# A minibinder interface on an armadillo repeat protein

The starting design was an 81-residue minibinder against an armadillo repeat-containing domain-containing protein from jawed vertebrates (Gnathostomata).

Target sequence: MSSGRSRFPGPDRFEYLQALVTEFQDTDSTDAKEQVLANLANFSYDPGNMEDLRTLQVTELFLDMLTEESENLVEFGIGGLCNLSVDPACRDQILESDGIALVTGCLSSRREETVLSAIGTLMNLARGAGPRAGSSPRERLTDPAVLQCMLRFSLSHSTRLRNLACVFLQDCCTPAQVERAQRQLQDCTQTALGIPLPQD

Starting design: GERLELLKSAYYLSAGVLRQKLKDEETIEEFHNFVKRYEKGELNFEEIEAFLRYIEKILKKAKDKFLLKMLRKAMKLFGIN

Structure prediction before any mutation:
Amino acid sequence: MSSGRSRFPGPDRFEYLQALVTEFQDTDSTDAKEQVLANLANFSYDPGNMEDLRTLQVTELFLDMLTEESENLVEFGIGGLCNLSVDPACRDQILESDGIALVTGCLSSRREETVLSAIGTLMNLARGAGPRAGSSPRERLTDPAVLQCMLRFSLSHSTRLRNLACVFLQDCCTPAQVERAQRQLQDCTQTALGIPLPQD
Amino acid sequence: GERLELLKSAYYLSAGVLRQKLKDEETIEEFHNFVKRYEKGELNFEEIEAFLRYIEKILKKAKDKFLLKMLRKAMKLFGIN
């Protein structure tokens, strides 16, 4: 067997993925779109699929889902992006497509799974961006609004959400950024902040 | 480079639509040969523009918004408006 090729029963894996992408765009059924997108997201768990998924622009397809009305499409899209964001070339695609803004928008979701995947994606992007200060993608990763969301999540009843938000604050933020965001959030709390936490 | 990689992506996405929705194997072969000629440096700008506009016209029949977005991204990278 050649190095780097995953086993895939039936048709060649690449042709199967091509067909899934084409079917996703061809069907008008929301249920069918959700099933196909979930399948594509499942392929993103295997590192052996990363090159094929990049070639078929599946990263862009997942990014397109983050503004859909279907909460299932959004969840599958951000879940797929979280999986793909472990790969440096896929991180580059996310950054090139203004993906930080789209992923950040998912922090407002009522679905815990969507929020968890969004945080995981932002963490992966922050780790890949390196220590450079002042770049536009880096500035968005440490935007005060994002940090305020993480601080609210760090008070969540959900153990998973609380733990992941704390890791983001420790690993991706400076103490000064966190302190500034804490002061801003405390001021909002005294003015009856109405932003809900994600549902369990 | 970046131009070639995005052109290959456009080819593979187009091939899926041409085969499945339009049943147009001849255009798949034309696009494949176009990518090969580009790789070899055999095409000037006018030939590249003409082919990509030709492909865009054909693929508009499929009404695949994602494919057309990717094709337009490739065209913009070549300086085609």

All structures and binding outcomes described here were predicted by computation, and none was measured.

The binder rested two helices on a largely helical surface. Along helix 1, its Ser9, Tyr12 and Leu13 lay against target Phe14, Gln18, Thr55, Leu56 and Gln57, while its Gln20 and Lys21 reached target Ala19, Thr22 and Asp26. Binder Asp64, in a loop, touched target Gln25. On helix 4, binder Phe66 and Met70 covered a patch around target Gln57 and Glu60. Binder Lys69 formed salt bridges with target Glu60 and Asp64, and binder Lys73 shared the same glutamate.

## Helix 4 and the Asp26 edge of the target

The first design combined F66D and M70D. Binder Phe66 had packed against target Val21, Gln25, Gln57, Glu60 and Leu61, and Met70 against target Gln57 and Glu60. The pair was predicted to impair binding severely. No reliable pose emerged, probably because the aspartates removed nonpolar surface and brought negative charge close to target Glu60.

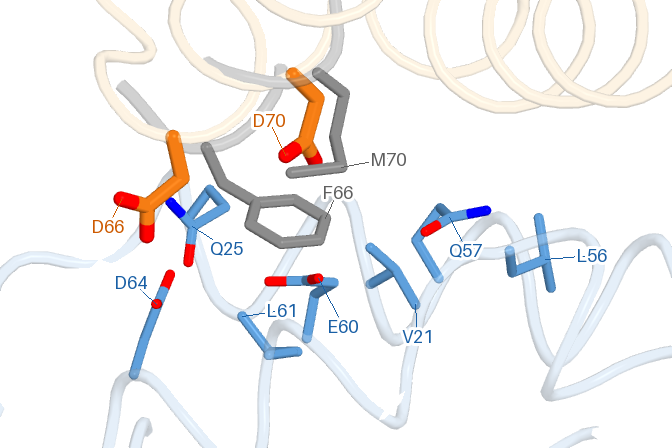
F66D and M70D overlaid on the starting pose near target Val21, Gln57, Glu60 and Leu61, with old side chains gray, new ones orange and target residues blue. Here and below, any dashes link polar atoms that lie close in one sampled model; the discussion ignores those that don't recur across predictions.

K65A and F66L changed a lysine with no lasting target contact and the same phenylalanine. This design was far inferior to the start by the score and could not be placed with confidence. Leucine is hydrophobic but may cover the patch less well than a flat ring, although a cost from K65A could not be excluded.

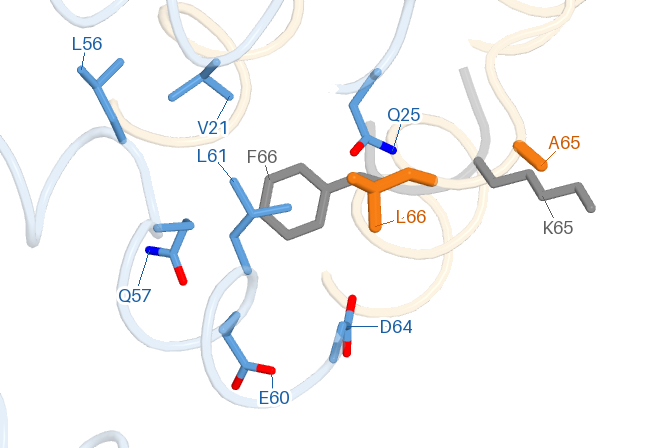
F66L and K65A overlaid on the starting pose, with target Val21, Gln25, Glu60 and Leu61.

K21Y replaced the binder lysine that lay against target Asp26 and formed a salt bridge with it. Relative to the start, it was predicted to destabilize the complex greatly. The binding position became uncertain, plausibly because a bulky, neutral ring could not supply the charge pairing at this acidic edge.

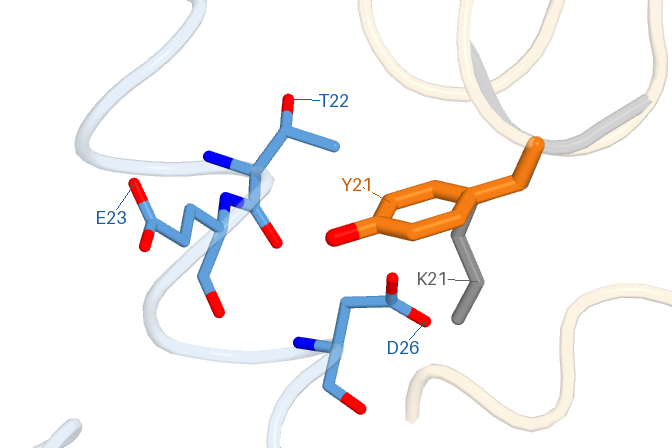
K21Y overlaid on the starting pose beside target Thr22, Glu23 and Asp26.

## Helix 1 and the surrounding rim

E2K and L67T altered two binder residues that had no steady hold on the target. Together they were predicted to improve binding over the start, and both were carried forward. Lys2 formed a salt bridge with target Glu96, while Thr67 made no consistent contact. Reversing a negative charge near a target carboxylate was the likelier explanation, but neither mutation was tested alone.

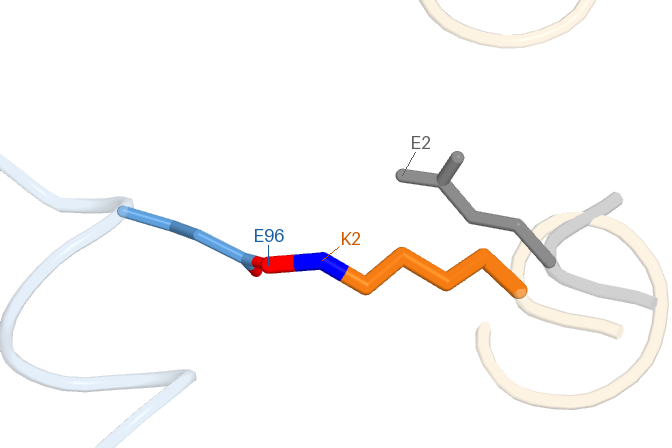
E2K and target Glu96.

The next design added Q20K and M70I. In the best design so far, Gln20 touched target Thr22, and Met70 touched target Gln57 and Glu60. The result was superior by the score, and both mutations were kept. Lys20 lay against target Thr22 and Asp26 and formed salt bridges with Glu23 and Asp26, while Ile70 contacted target Gln57. The added charge may have suited the acidic edge, and isoleucine may have offered firmer packing than flexible methionine, but their shares were not separated.

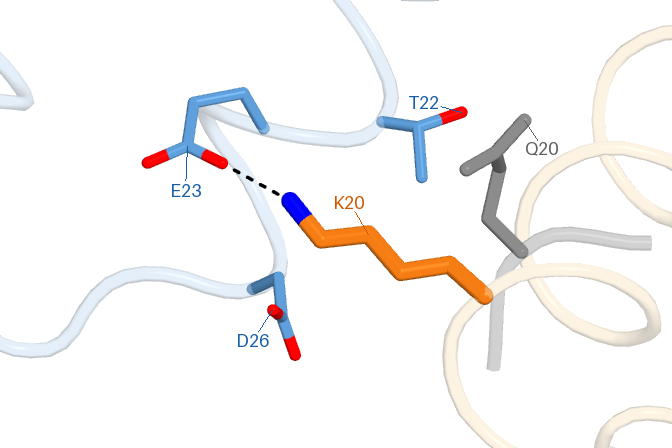
Q20K with target Thr22, Glu23 and Asp26.

L6M and A15K changed residues that only grazed the target, Leu6 at target Gln57 and Ala15 at target Gln18. Predicted binding was essentially unchanged from the best design so far, and neither was retained. Met6 still just brushed target Gln57 and Lys15 found no regular partner, suggesting that both sat too far out to matter much.

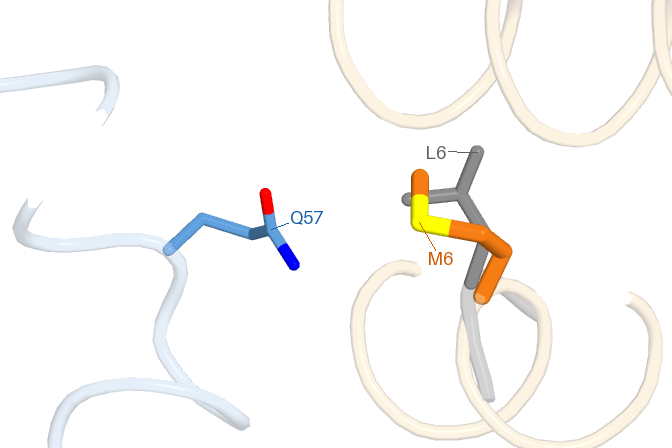
L6M beside target Gln57.

## The surface around target Gln57 and its flanks

L6F was paired with S9A. Binder Leu6 had skimmed target Gln57, whereas Ser9 packed against it and hydrogen-bonded to both that glutamine and the backbone of target Thr55. By the score, this design was far inferior to the best so far. Phe6 and Ala9 both touched target Gln57, but the hydrogen bonds were gone, and binder Leu13 lost its contact there. Removing the serine hydroxyl was a likely cost, though the larger ring may also have disturbed the fit.

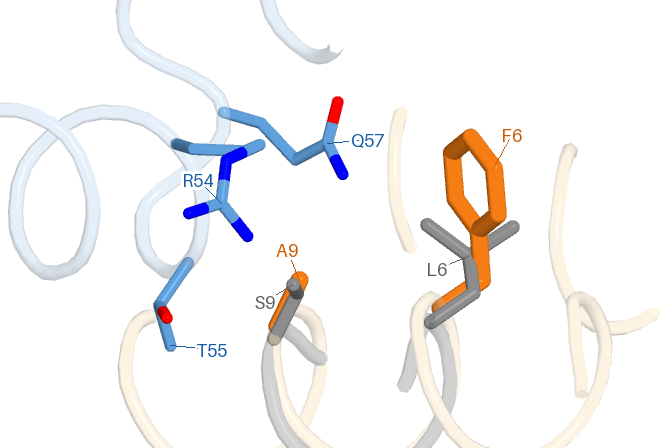
S9A and L6F with target Arg54, Thr55 and Gln57.

F66V, made alone, replaced the ring spanning target Val21, Gln25, Gln57, Glu60 and Leu61. It was predicted to impair binding sharply against the best design so far. Val66 reached only target Glu60 and Leu61, and a new backbone hydrogen bond between binder Thr67 and target Gln25 did not compensate. The site appeared to need the breadth of phenylalanine as well as its nonpolar character.

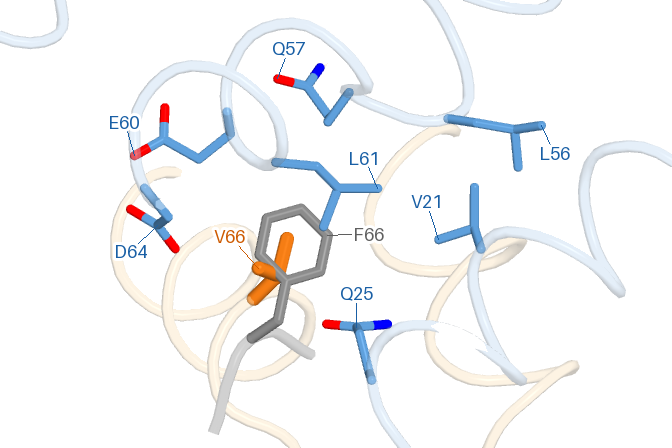
F66V among target Val21, Gln25, Gln57, Glu60 and Leu61.

Y12Q and I70T came next. Tyr12 had rested on target Phe14 and Thr55, with a backbone hydrogen bond to target Gln18, and Ile70 had rested on target Gln57. The combination was inferior by the score to the best design so far. Both new residues kept those contacts, and binder Gln12 and Arg19 gained hydrogen bonds to target Gln18. However, binder Lys20 lost its salt bridge to target Asp26, and binder Lys69 came away from target Glu60. The new polar bonds apparently did not repay the lost ion pairs and reduced nonpolar surface.

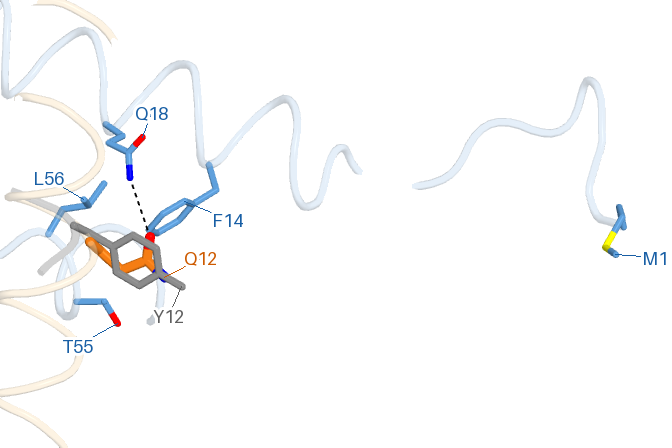
Y12Q with target Phe14, Gln18 and Thr55.

S9K and K20R replaced the serine bonded to target Thr55 and Gln57 and the lysine engaging target Thr22, Glu23 and Asp26. They were predicted to destabilize the complex relative to the best design so far. Lys9 touched both of the serine's partners and bonded to target Gln57, but lost the backbone bond. Arg20 touched only target Ala19, and binder Lys2 lost its salt bridge to target Glu96. Extra positive charge seemed of little use without suitable geometry.

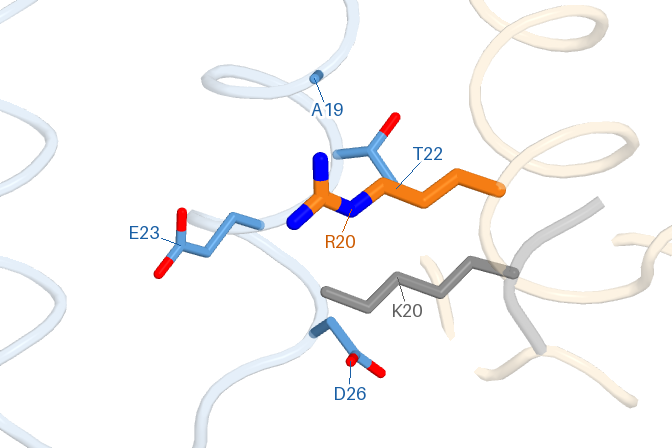
K20R with target Ala19, Thr22, Glu23 and Asp26.

G16L and F66E changed a glycine in faint contact with target Gln18 and Thr22, along with the ring over target Val21 and Leu61. A large impairment of binding was predicted against the best design so far, with no dependable pose. Glutamate was probably ill suited to a partly nonpolar patch beside target Glu60, and Leu16 may have added crowding.

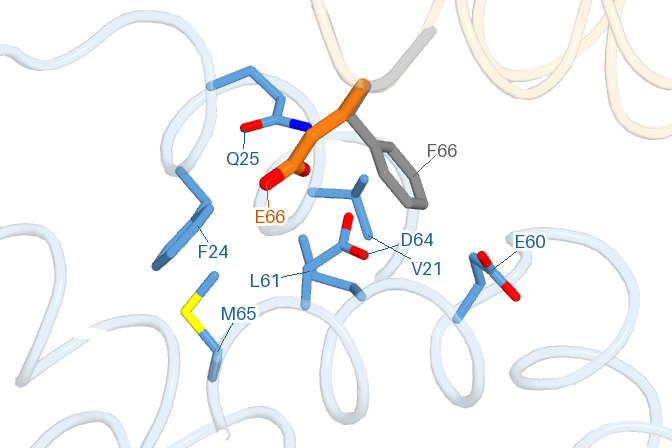
F66E overlaid on the earlier pose, with target Val21, Gln25, Glu60 and Leu61.

Y12V and F66Y altered two aromatic residues, the first lying on target Phe14 and Thr55 and the second on the target's Val21 and Leu61 patch. The score placed this design far below the best so far. Tyr66 kept the ring's contacts and hydrogen-bonded to the backbone of target Leu56 and Gln57, while Val12 lost target Thr55. Binder Leu6 gained contact with target Gln57 as binder Leu13 lost it, and binder Lys20 left target Thr22. Either the smaller residue at position 12 or the cost of accommodating a hydroxyl at 66 could have been responsible.

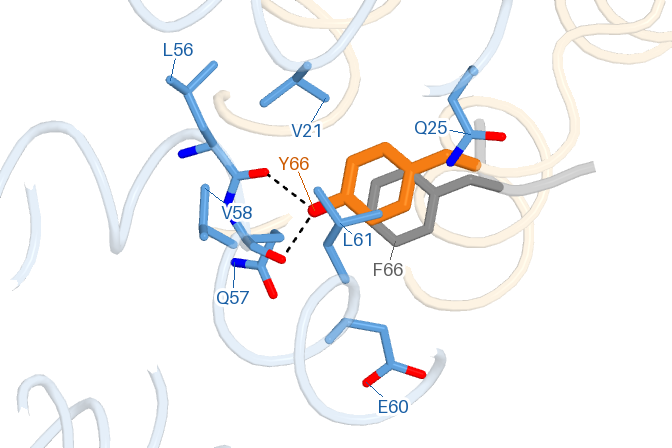
F66Y with target Val21, Leu56, Gln57 and Leu61.

## The target's Thr22 to Asp26 stretch and the neighboring patch

K20L and K21R replaced two binder lysines that both paired with target Asp26, with Lys20 also reaching target Thr22 and Glu23. Compared with the best design so far, they were predicted to impair binding. Arg21 preserved its salt bridge, while Leu20 simply lay on target Ala19 and Thr22. Lost charge at position 20 was a plausible cause, though arginine may have contributed.

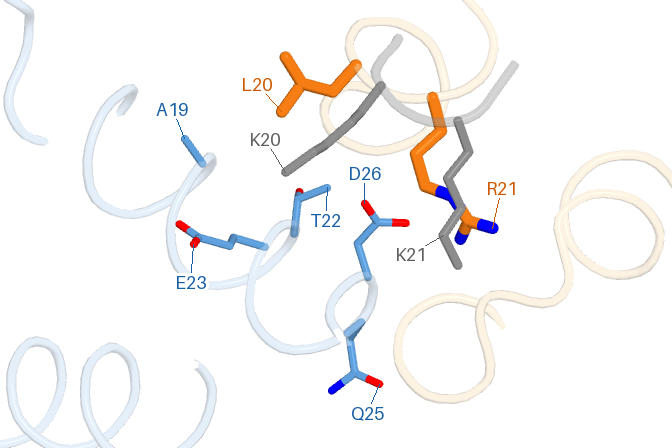
K20L and K21R with target Ala19, Thr22, Glu23 and Asp26.

D64A trimmed the binder's loop aspartate, which had leaned on target Gln25. This mutation was predicted to stabilize the complex over the best design so far and was carried forward. Ala64 hardly reached target Gln25, but binder Phe66 and Thr67 gained backbone hydrogen bonds with it, and Thr67 added a further hydrogen bond. Binder Lys20 lost its salt bridge to target Asp26. Removing the carboxylate may have let the start of helix 4 settle against the glutamine.

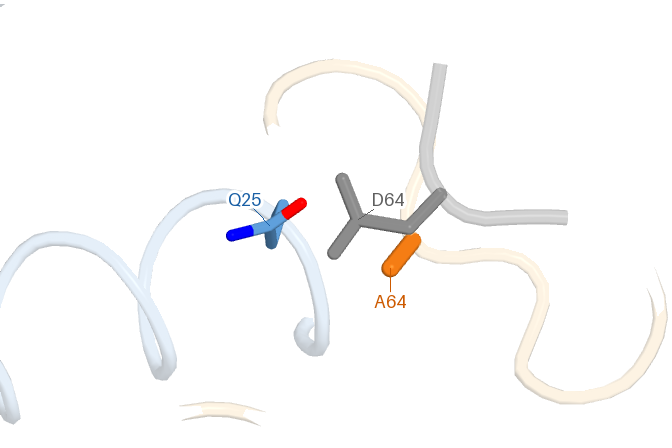
D64A beside target Gln25.

L13E and I70S replaced a leucine touching target Val21, Leu56 and Gln57 and an isoleucine touching target Gln57 and Glu60. This design was far inferior by the score to the best so far, and no trustworthy placement was found. A charged and a small polar side chain probably stripped nonpolar packing from both helices at once.

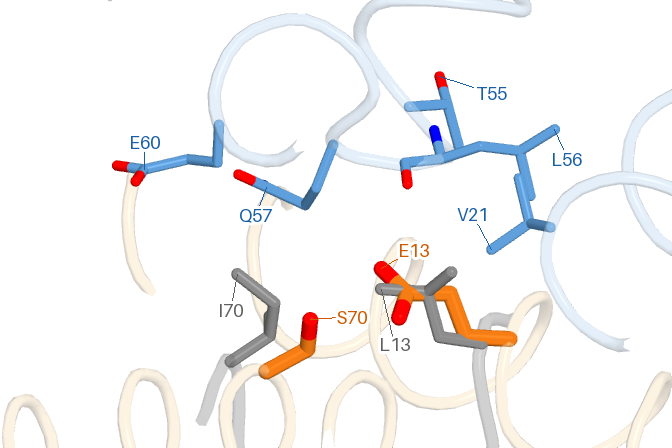
L13E and I70S overlaid on the earlier pose, with target Val21, Leu56, Gln57 and Glu60.

## The whole interface

The best design overall carried E2K, Q20K, D64A, L67T and M70I. It was far superior to the start by the score, and its interface was predicted with confidence.

Final design: GKRLELLKSAYYLSAGVLRKKLKDEETIEEFHNFVKRYEKGELNFEEIEAFLRYIEKILKKAKAKFTLKILRKAMKLFGIN

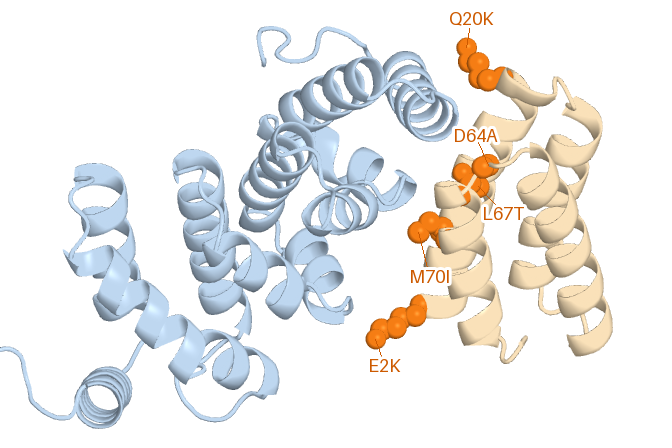
The final complex, with the target pale blue, the binder pale orange and side chains that differ from the start as orange spheres.

The predictions favored a nonpolar center built on binder Phe66, supported by an aromatic Tyr12 and aliphatic Leu13 and Ile70, with a small Ser9 hydrogen-bonding to target Thr55 and Gln57. Around it, they favored binder lysines facing target acids: Lys2 at Glu96, Lys21 at Asp26, Lys69 at Glu60 and Asp64, and Lys73 at Glu60. Designs with binder Lys20 were also preferred, although its salt bridges did not persist. Near target Gln25, the preferred binder had a small, neutral Ala64 and a hydrogen-bonding Thr67.

Only binder positions 21, 64 and 66 were changed alone, so the other preferences were less certain. The predictions argued against shrinking Phe66, placing acidic or small polar residues in the center, and giving up the charge of Lys21 or the hydroxyl of Ser9. They also disfavored extra hydrogen bonds that came at the expense of existing packing.